Q: The target is the very-short-patch-repair endonuclease from Actinomycetes.

Target sequence: MLGHRVDCLIGERLIVQIDGGHHVGAQRTSDIDHDARLMLRGYHVIRVSYVQLMHRWPEVQLLIMTAIAQGLHRA

Starting binder: SLEEESEAEARDFKEAAEEAMKALMRAMKEFIEEIIEELEGLSEEEKEELKKEAKEILEKHEESFRKWVKEIIKEALQ

The predicted pose of the binder on its target:
């Protein structure tokens, strides 16, 4: 699962990143740098792990709905 | 009017939420296939069964999401 990440763009500015969960070492550093670059470009980033996707869907659902209701997907 | 503005906001939310769920389903299915394909110690048949089971869970998530969107809209317009 190391290195697997799928980005989903919602609207113009909301990115949902789906990845394999806890990363360590160089992979974690690369993820932090990637997220920082997106945020500096004005994107809002929500990160979702495999565990949340498969076993904690109501939490994921609430985050995404709340972000959309707050307009985080708009320019 | 305030009523017209509220109805427009509800439609905008519904459209954005539905578009988001479609994009999320595509991304989630892609992710699941990649993760399962790289598992060690499983036959191709076992991998395909796991992919099917995971996709069924994602489809239930999609139903839950769309149902919740409809309930939010219904409450907002009452």
């Amino acid at each position: 699962m190391l290195g697997h990440r799928v980005d989903c763009l919602i609207g113009e500015r909301l990115i949902v990143q789906i990845d394999g969960g806890h990363h360590v070492g160089a992979q974690r550093t690369s993820d932090i740098d990637h997220d920082a670059r997106l945020m500096l470009r004005g994107y809002h980033v929500i990160r979702v792990s495999y565990v949340q996707l498969m076993h904690r869907w109501p939490e994921v659902q609430l985050l995404i709905m709340t972000a959309i209701a707050q307009g985080l997907h708009r320019a | 009017s305030l009523e017209e503005e509220s109805e427009a906001e509800a439609r905008d939310f519904k459209e954005a939420a539905e578009e988001a769920m479609k994009a999320l389903m595509r991304a989630m299915k892609e992710f699941i296939e990649e993760i399962i394909e790289e598992l060690e110690g499983l036959s191709e048949e076992e991998k395909e069964e796991l992919k099917k089971e995971a996709k069924e869970i994602l489809e239930k998530h999609e139903e839950s999401f769309r149902k919740w969107v409809k309930e939010i809209i219904k409450e907002a317009l009452q």

A: All structures and binding effects here are computed predictions, not experimental measurements.

Q: The first step edits the binder with Phe31→Met + Ser64→Leu. Phe31, in the first helix, lies against the target's His4, Val6, Ile18, Asp19, Gly20 and Tyr50, while Ser64, in the second, hydrogen-bonds to its Gln61. How is binding affected?

A: Very negatively, by prediction. Met31 no longer reaches the target's His4 or Asp19, and Leu64 has no hydroxyl to bond with Gln61. Either loss could contribute. The starting design remains the template, the best so far.

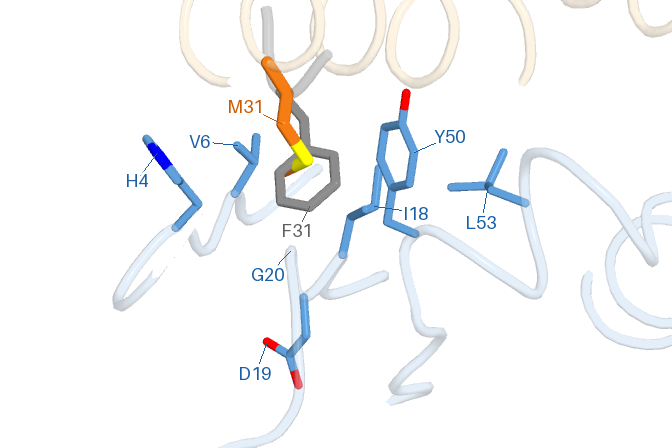
Phe31→Met beside the target's His4, Val6, Ile18 and Tyr50, with the old side chain gray, the new one orange and target residues blue. The close-ups each come from a single predicted structure, whose polar contacts are dashed; a bond that most other predictions lack is treated as absent in the text.

Q: Binder Phe13 rests on the target's Ile68 and Ala69, and binder Phe65 on its Trp57, Gln61, Ile64 and Met65. Would Phe13→Leu + Phe65→Leu change binding?

A: Yes, it is predicted to weaken. Leu13 finds no lasting contact, and Leu65 keeps only the target's Trp57 and Gln61. Leucine may be too small to replace these rings.

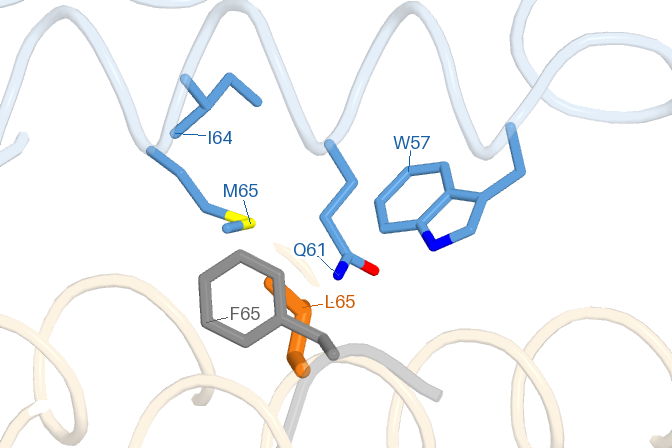
Phe65→Leu near the target's Trp57, Gln61, Ile64 and Met65.

Q: Would Phe31→Ile + Val69→Gln hurt? Binder Phe31 covers the target patch around Val6 and Ile18, while binder Val69 just grazes the target's Met65.

A: Yes, it's predicted to hurt. Ile31 keeps only the target's Val6 and Ile18, and Gln69 has no stable partner. The cost could come from reduced coverage, a polar group near a greasy surface, or both.

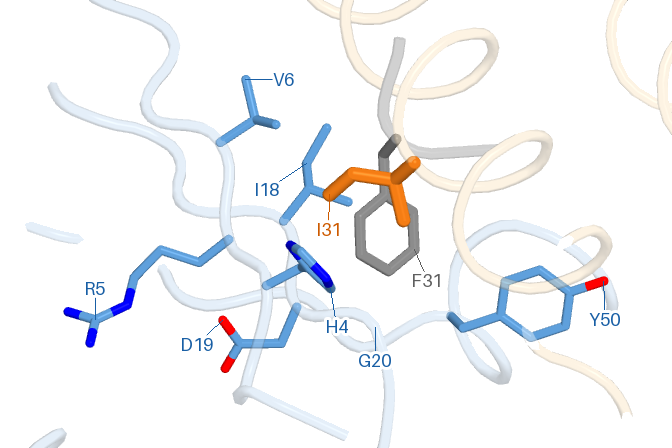
Phe31→Ile with the target's His4, Val6, Ile18 and Tyr50.

Q: Binder Met28 sits against the target's Ile18, Leu53 and Trp57, and binder Phe65 shares that Trp57. Does Met28→Ile + Phe65→Leu strengthen the hold?

A: No, predicted binding gets much weaker, and the binder cannot be placed reliably. Shortening both side chains plausibly leaves the target's Trp57 poorly covered.

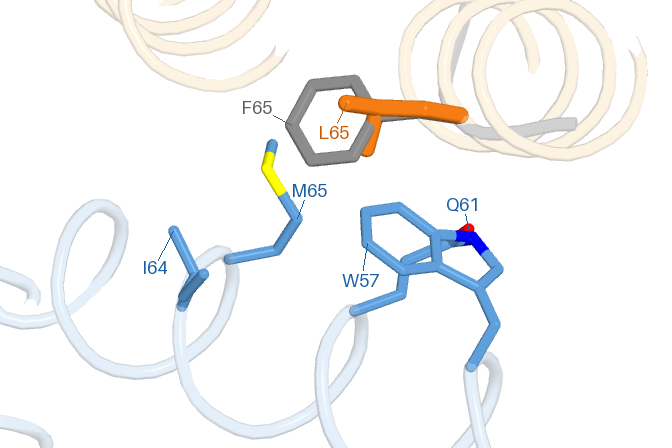
Phe65→Leu alongside the target's Trp57, Gln61, Ile64 and Met65.

Q: Binder Ala27 meets the target's Cys8, and binder Ala54 brushes its Met54. What does Ala27→Trp + Ala54→Thr do to binding?

A: It is expected to fall sharply, with no dependable arrangement of the complex. Tryptophan may not fit where the helix runs close to the target's strand, though the threonine could also matter.

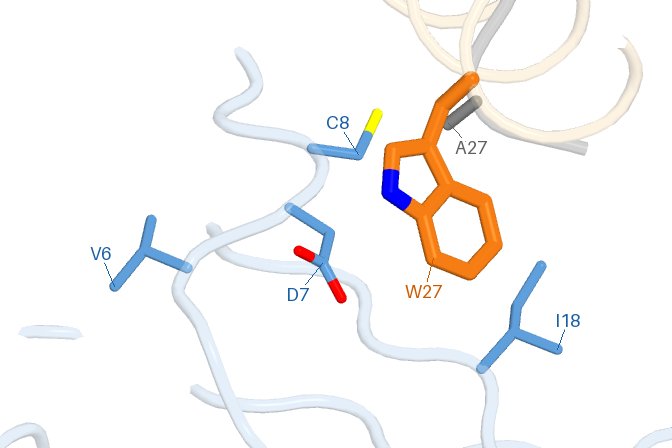
Ala27→Trp by the target's Val6, Asp7, Cys8 and Ile18.

Q: Would Phe13→His + Leu24→Ala make a difference? Binder Phe13 covers the target's Ile68 and Ala69, and binder Leu24 nestles among its Cys8, Ile10, Val16 and Ile64.

A: Yes, binding is predicted to be far weaker, and the binder's position becomes uncertain. Alanine probably leaves a hydrophobic hollow unfilled, while histidine brings polarity to a nonpolar patch.

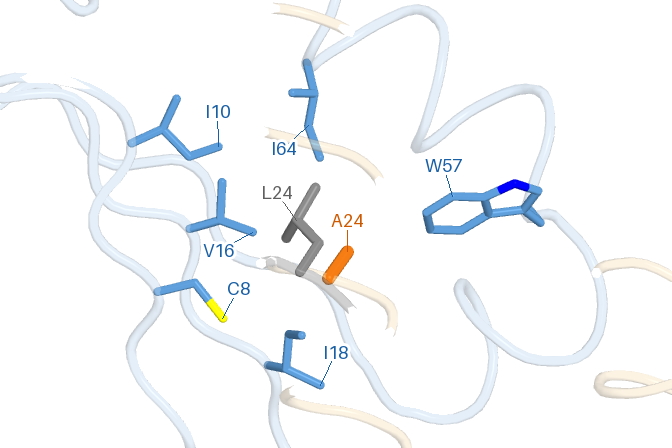
Leu24→Ala among the target's Cys8, Ile10, Val16 and Ile64.

Q: Binder Ile32 touches the target's Tyr50. Would Ile32→Tyr + Phe13→Leu, which also replaces the ring on the target's Ile68 and Ala69, do harm?

A: Yes, a great deal in the prediction, which yields no trustworthy complex. Leu13 also featured in the second step's milder decline, so crowding by Tyr32 may add to the damage.

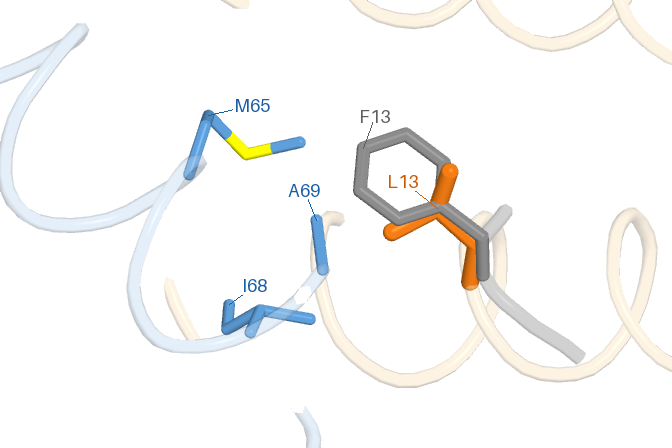
Phe13→Leu near the target's Met65, Ile68 and Ala69.

Q: Binder Ser64 and the backbone of binder Phe65 both hydrogen-bond to the target's Gln61, with the ring reaching its Ile64 and Met65. Does Ser64→Asp + Phe65→Ile tighten the grip?

A: No, the modelled grip is far looser, without a convincing placement. A charge beside hydrophobic packing may be costly, and isoleucine probably cannot span the ring's site. The template is still the starting design.

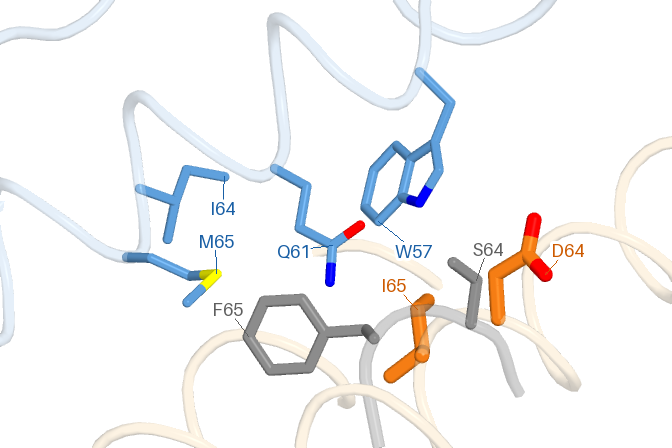
Ser64→Asp + Phe65→Ile with the target's Trp57, Gln61, Ile64 and Met65.

Q: How is binding affected by Phe31→Ile + Phe65→Trp? These binder rings cover the target's His4-to-Tyr50 patch and its helical face from Trp57 to Met65, respectively.

A: Positively, by prediction, and both edits enter the template. Ile31 lies on the target's His4, Arg5 and Val6, while Trp65 keeps the old ring's partners. Binder Asp12 gains a hydrogen bond to the target's His73 and a salt bridge to its Arg74, but these also appear in the first and third steps, which fared worse. Since Ile31 lost ground when paired with Gln69, the broader tryptophan ring is a plausible source of the gain, though it is never tested alone.

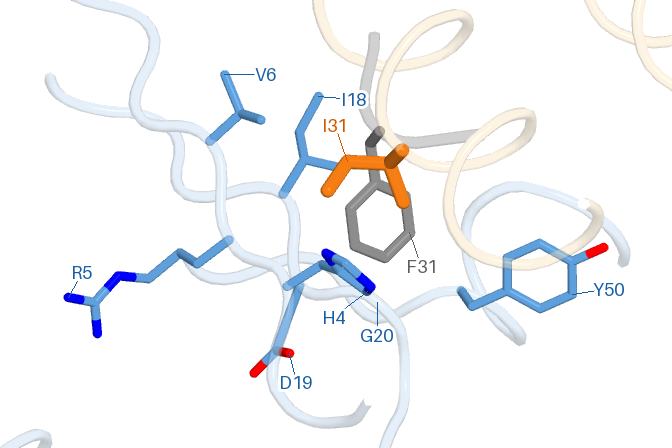
Phe31→Ile beside the target's His4, Arg5, Val6 and Ile18.

Q: Binder Leu24 now contacts the target's Val16 and Ile64, and binder Ile32 its Tyr50, Leu53 and Met54. Would Leu24→Gly + Ile32→Thr bind any differently from the template?

A: Yes, much more weakly in the model, with no reliable binding position. As with Ala24, emptying the leucine's site is a likely cause. Glycine can also loosen a helix, and the threonine's share is unknown.

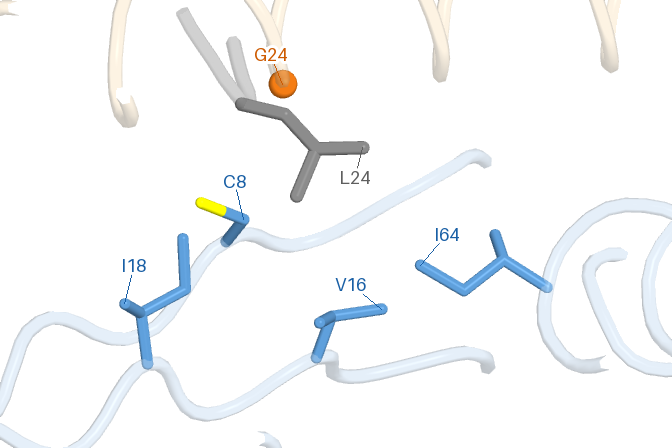
Leu24→Gly, laid onto the earlier design's pose, with the target's Cys8, Val16, Ile18 and Ile64.

Q: Binder Glu34 hydrogen-bonds to the target's His4. Binder His61 bonds to the backbone of the target's Leu53 and rests on its Trp57. Would Glu34→Tyr + His61→Phe hurt?

A: Yes, weaker binding is expected. Tyr34 lies against the target's Met1 and His4, and Phe61 against its Leu53, Met54 and Trp57, but both positions lose their hydrogen bonds. Added packing apparently does not repay that.

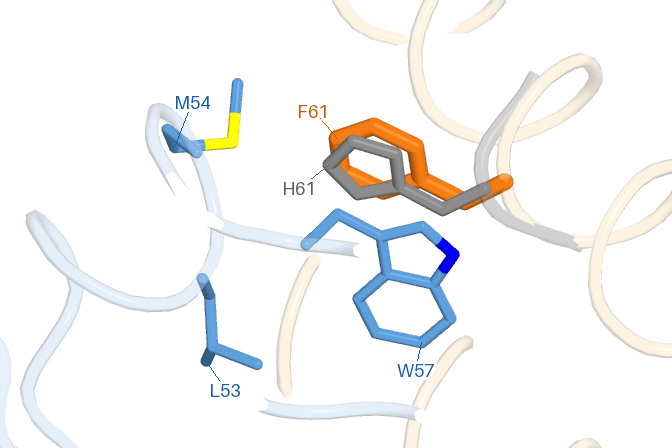
His61→Phe with the target's Leu53, Met54 and Trp57.

Q: Binder Met28 reaches the target's Leu53 and Trp57, while binder Ile72 skims its Met65. Does Met28→Ile + Ile72→Val strengthen binding?

A: No, predicted binding drops steeply. Ile28 touches the target's Ile18 and Leu53 but misses Trp57, and Val72 makes no lasting contact. Both Ile28 variants fare badly, suggesting that methionine's flexible reach matters.

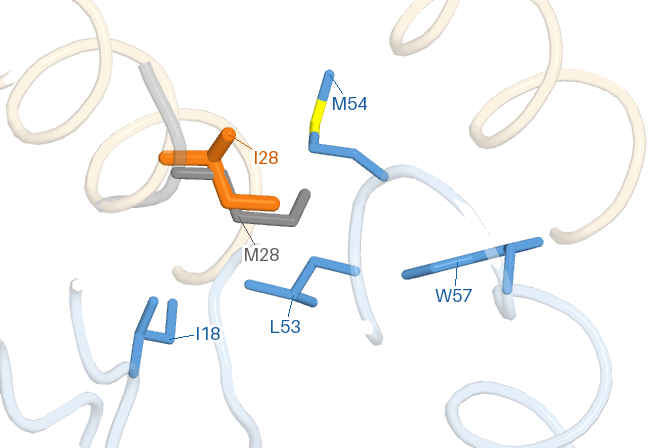
Met28→Ile among the target's Ile18, Leu53, Met54 and Trp57.

Q: Binder Ala17 hardly reaches the target's Ile68, and binder Ser64 bonds to its Gln61. What is the effect of Ala17→Val + Ser64→Gly?

A: Negative, as computed. Val17 does settle against the target's Ile68, but Gly64 gives up the hydrogen bond and may destabilize the helix, which could outweigh that contact.

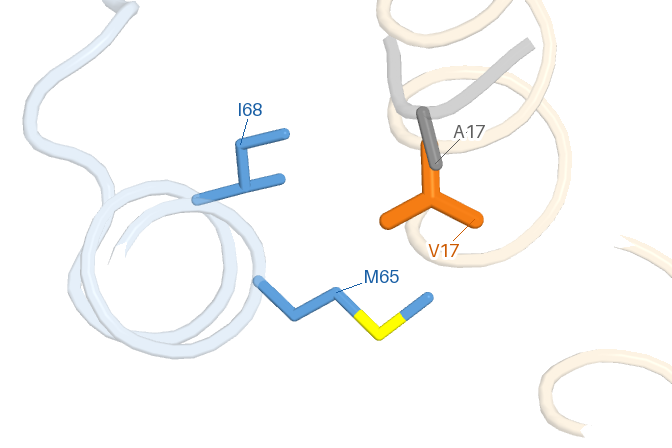
Ala17→Val near the target's Met65 and Ile68.

Q: Binder Ala23 touches the target's Cys8, and binder Ile32 its Tyr50, Leu53 and Met54. Would Ala23→Leu + Ile32→Gly alter binding?

A: Yes, it is predicted to be stronger, and both edits join the template. Leu23 offers the target's Cys8 more hydrophobic surface. Gly32 only grazes the target's Tyr50, but binder Ile31 now reaches that tyrosine and Ile18, and binder Leu58 meets the target's Met54. Removing bulk may let the neighbors settle closer, although either edit could be responsible.

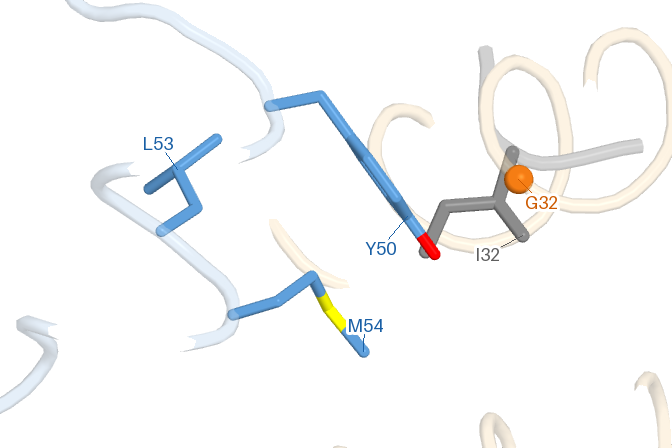
Ile32→Gly beside the target's Tyr50, Leu53 and Met54.

Q: Binder Val69 and Ile72 both make only glancing contact with the target's Met65. Would Val69→Ala + Ile72→Thr do any damage?

A: No, the prediction shows no real effect. Ala69 still brushes the target's Met65 and Thr72 has no steady partner, so these peripheral contacts seem to contribute little. The template stays as it is.

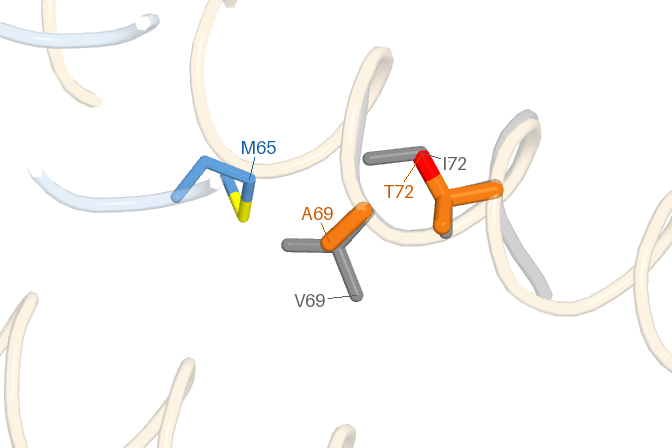
Val69→Ala + Ile72→Thr near the target's Met65.

Q: Binder Gly32 sits just by the target's Tyr50, and binder Ile57 leans on its Met54. Does Gly32→Lys + Ile57→Phe improve the hold?

A: No, it is predicted to get much weaker. Lys32 contacts the target's Tyr50 and Met54, and Phe57 stays on Met54, but binder Leu24 loses the target's Val16 and binder Leu58 loses Met54. The added bulk may prop the surfaces apart.

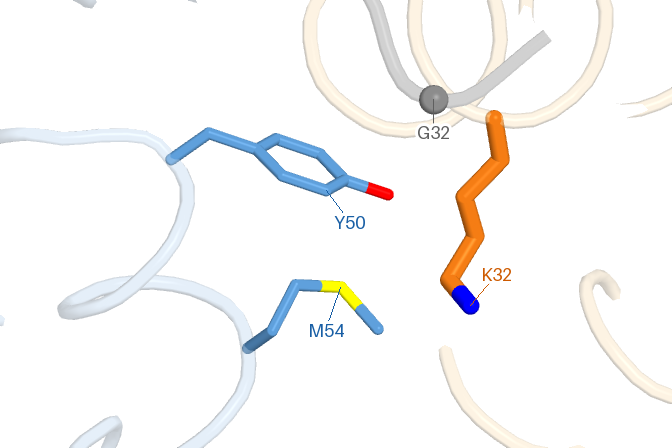
Gly32→Lys with the target's Tyr50 and Met54.

Q: Which design comes out best?

A: The one carrying Ala23→Leu + Phe31→Ile + Ile32→Gly + Phe65→Trp. It is predicted to bind far better than the start, with a confidently modelled interface.

Final binder: SLEEESEAEARDFKEAAEEAMKLLMRAMKEIGEEIIEELEGLSEEEKEELKKEAKEILEKHEESWRKWVKEIIKEALQ

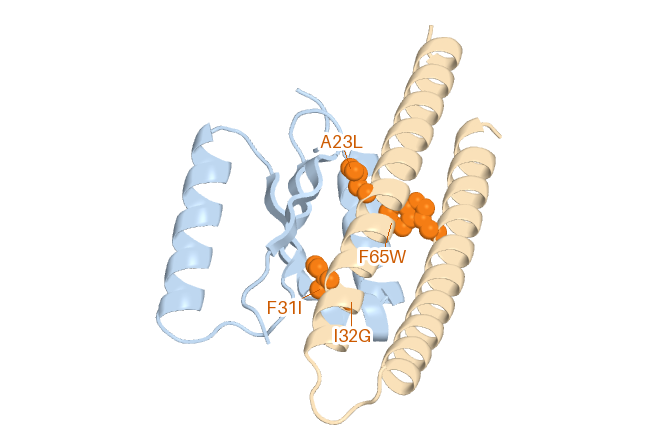
The whole final complex, with the target pale blue, the binder pale orange and side chains that differ from the start as orange spheres.

Q: What does this target want from a binder?

A: The predictions favor a hydrophobic face built from both helices, though paired edits make each position's role an inference. On the first helix, that means Phe13 on the target's Ile68 and Ala69, Leu23 on its Cys8, Leu24 on its Val16 and Ile64, and a long, flexible Met28 reaching its Leu53 and Trp57. Ile31 serves against the target's Val6, Ile18 and Tyr50 when its neighbor is the tiny Gly32, and binder position 27 seems best kept small.

On the second helix, they favor a large aromatic at position 65, best seen with tryptophan, spanning the target's Trp57, Gln61, Ile64 and Met65. Binder His61 and Ser64 supply hydrogen bonds to the target's backbone and Gln61, respectively, while positions 69 and 72 tolerate alanine and threonine.

The predictions argue against shrinking binder residues 13, 24, 28 or 65, putting bulk at 27 or 32, and trading away the hydrogen bonds at 61 and 64.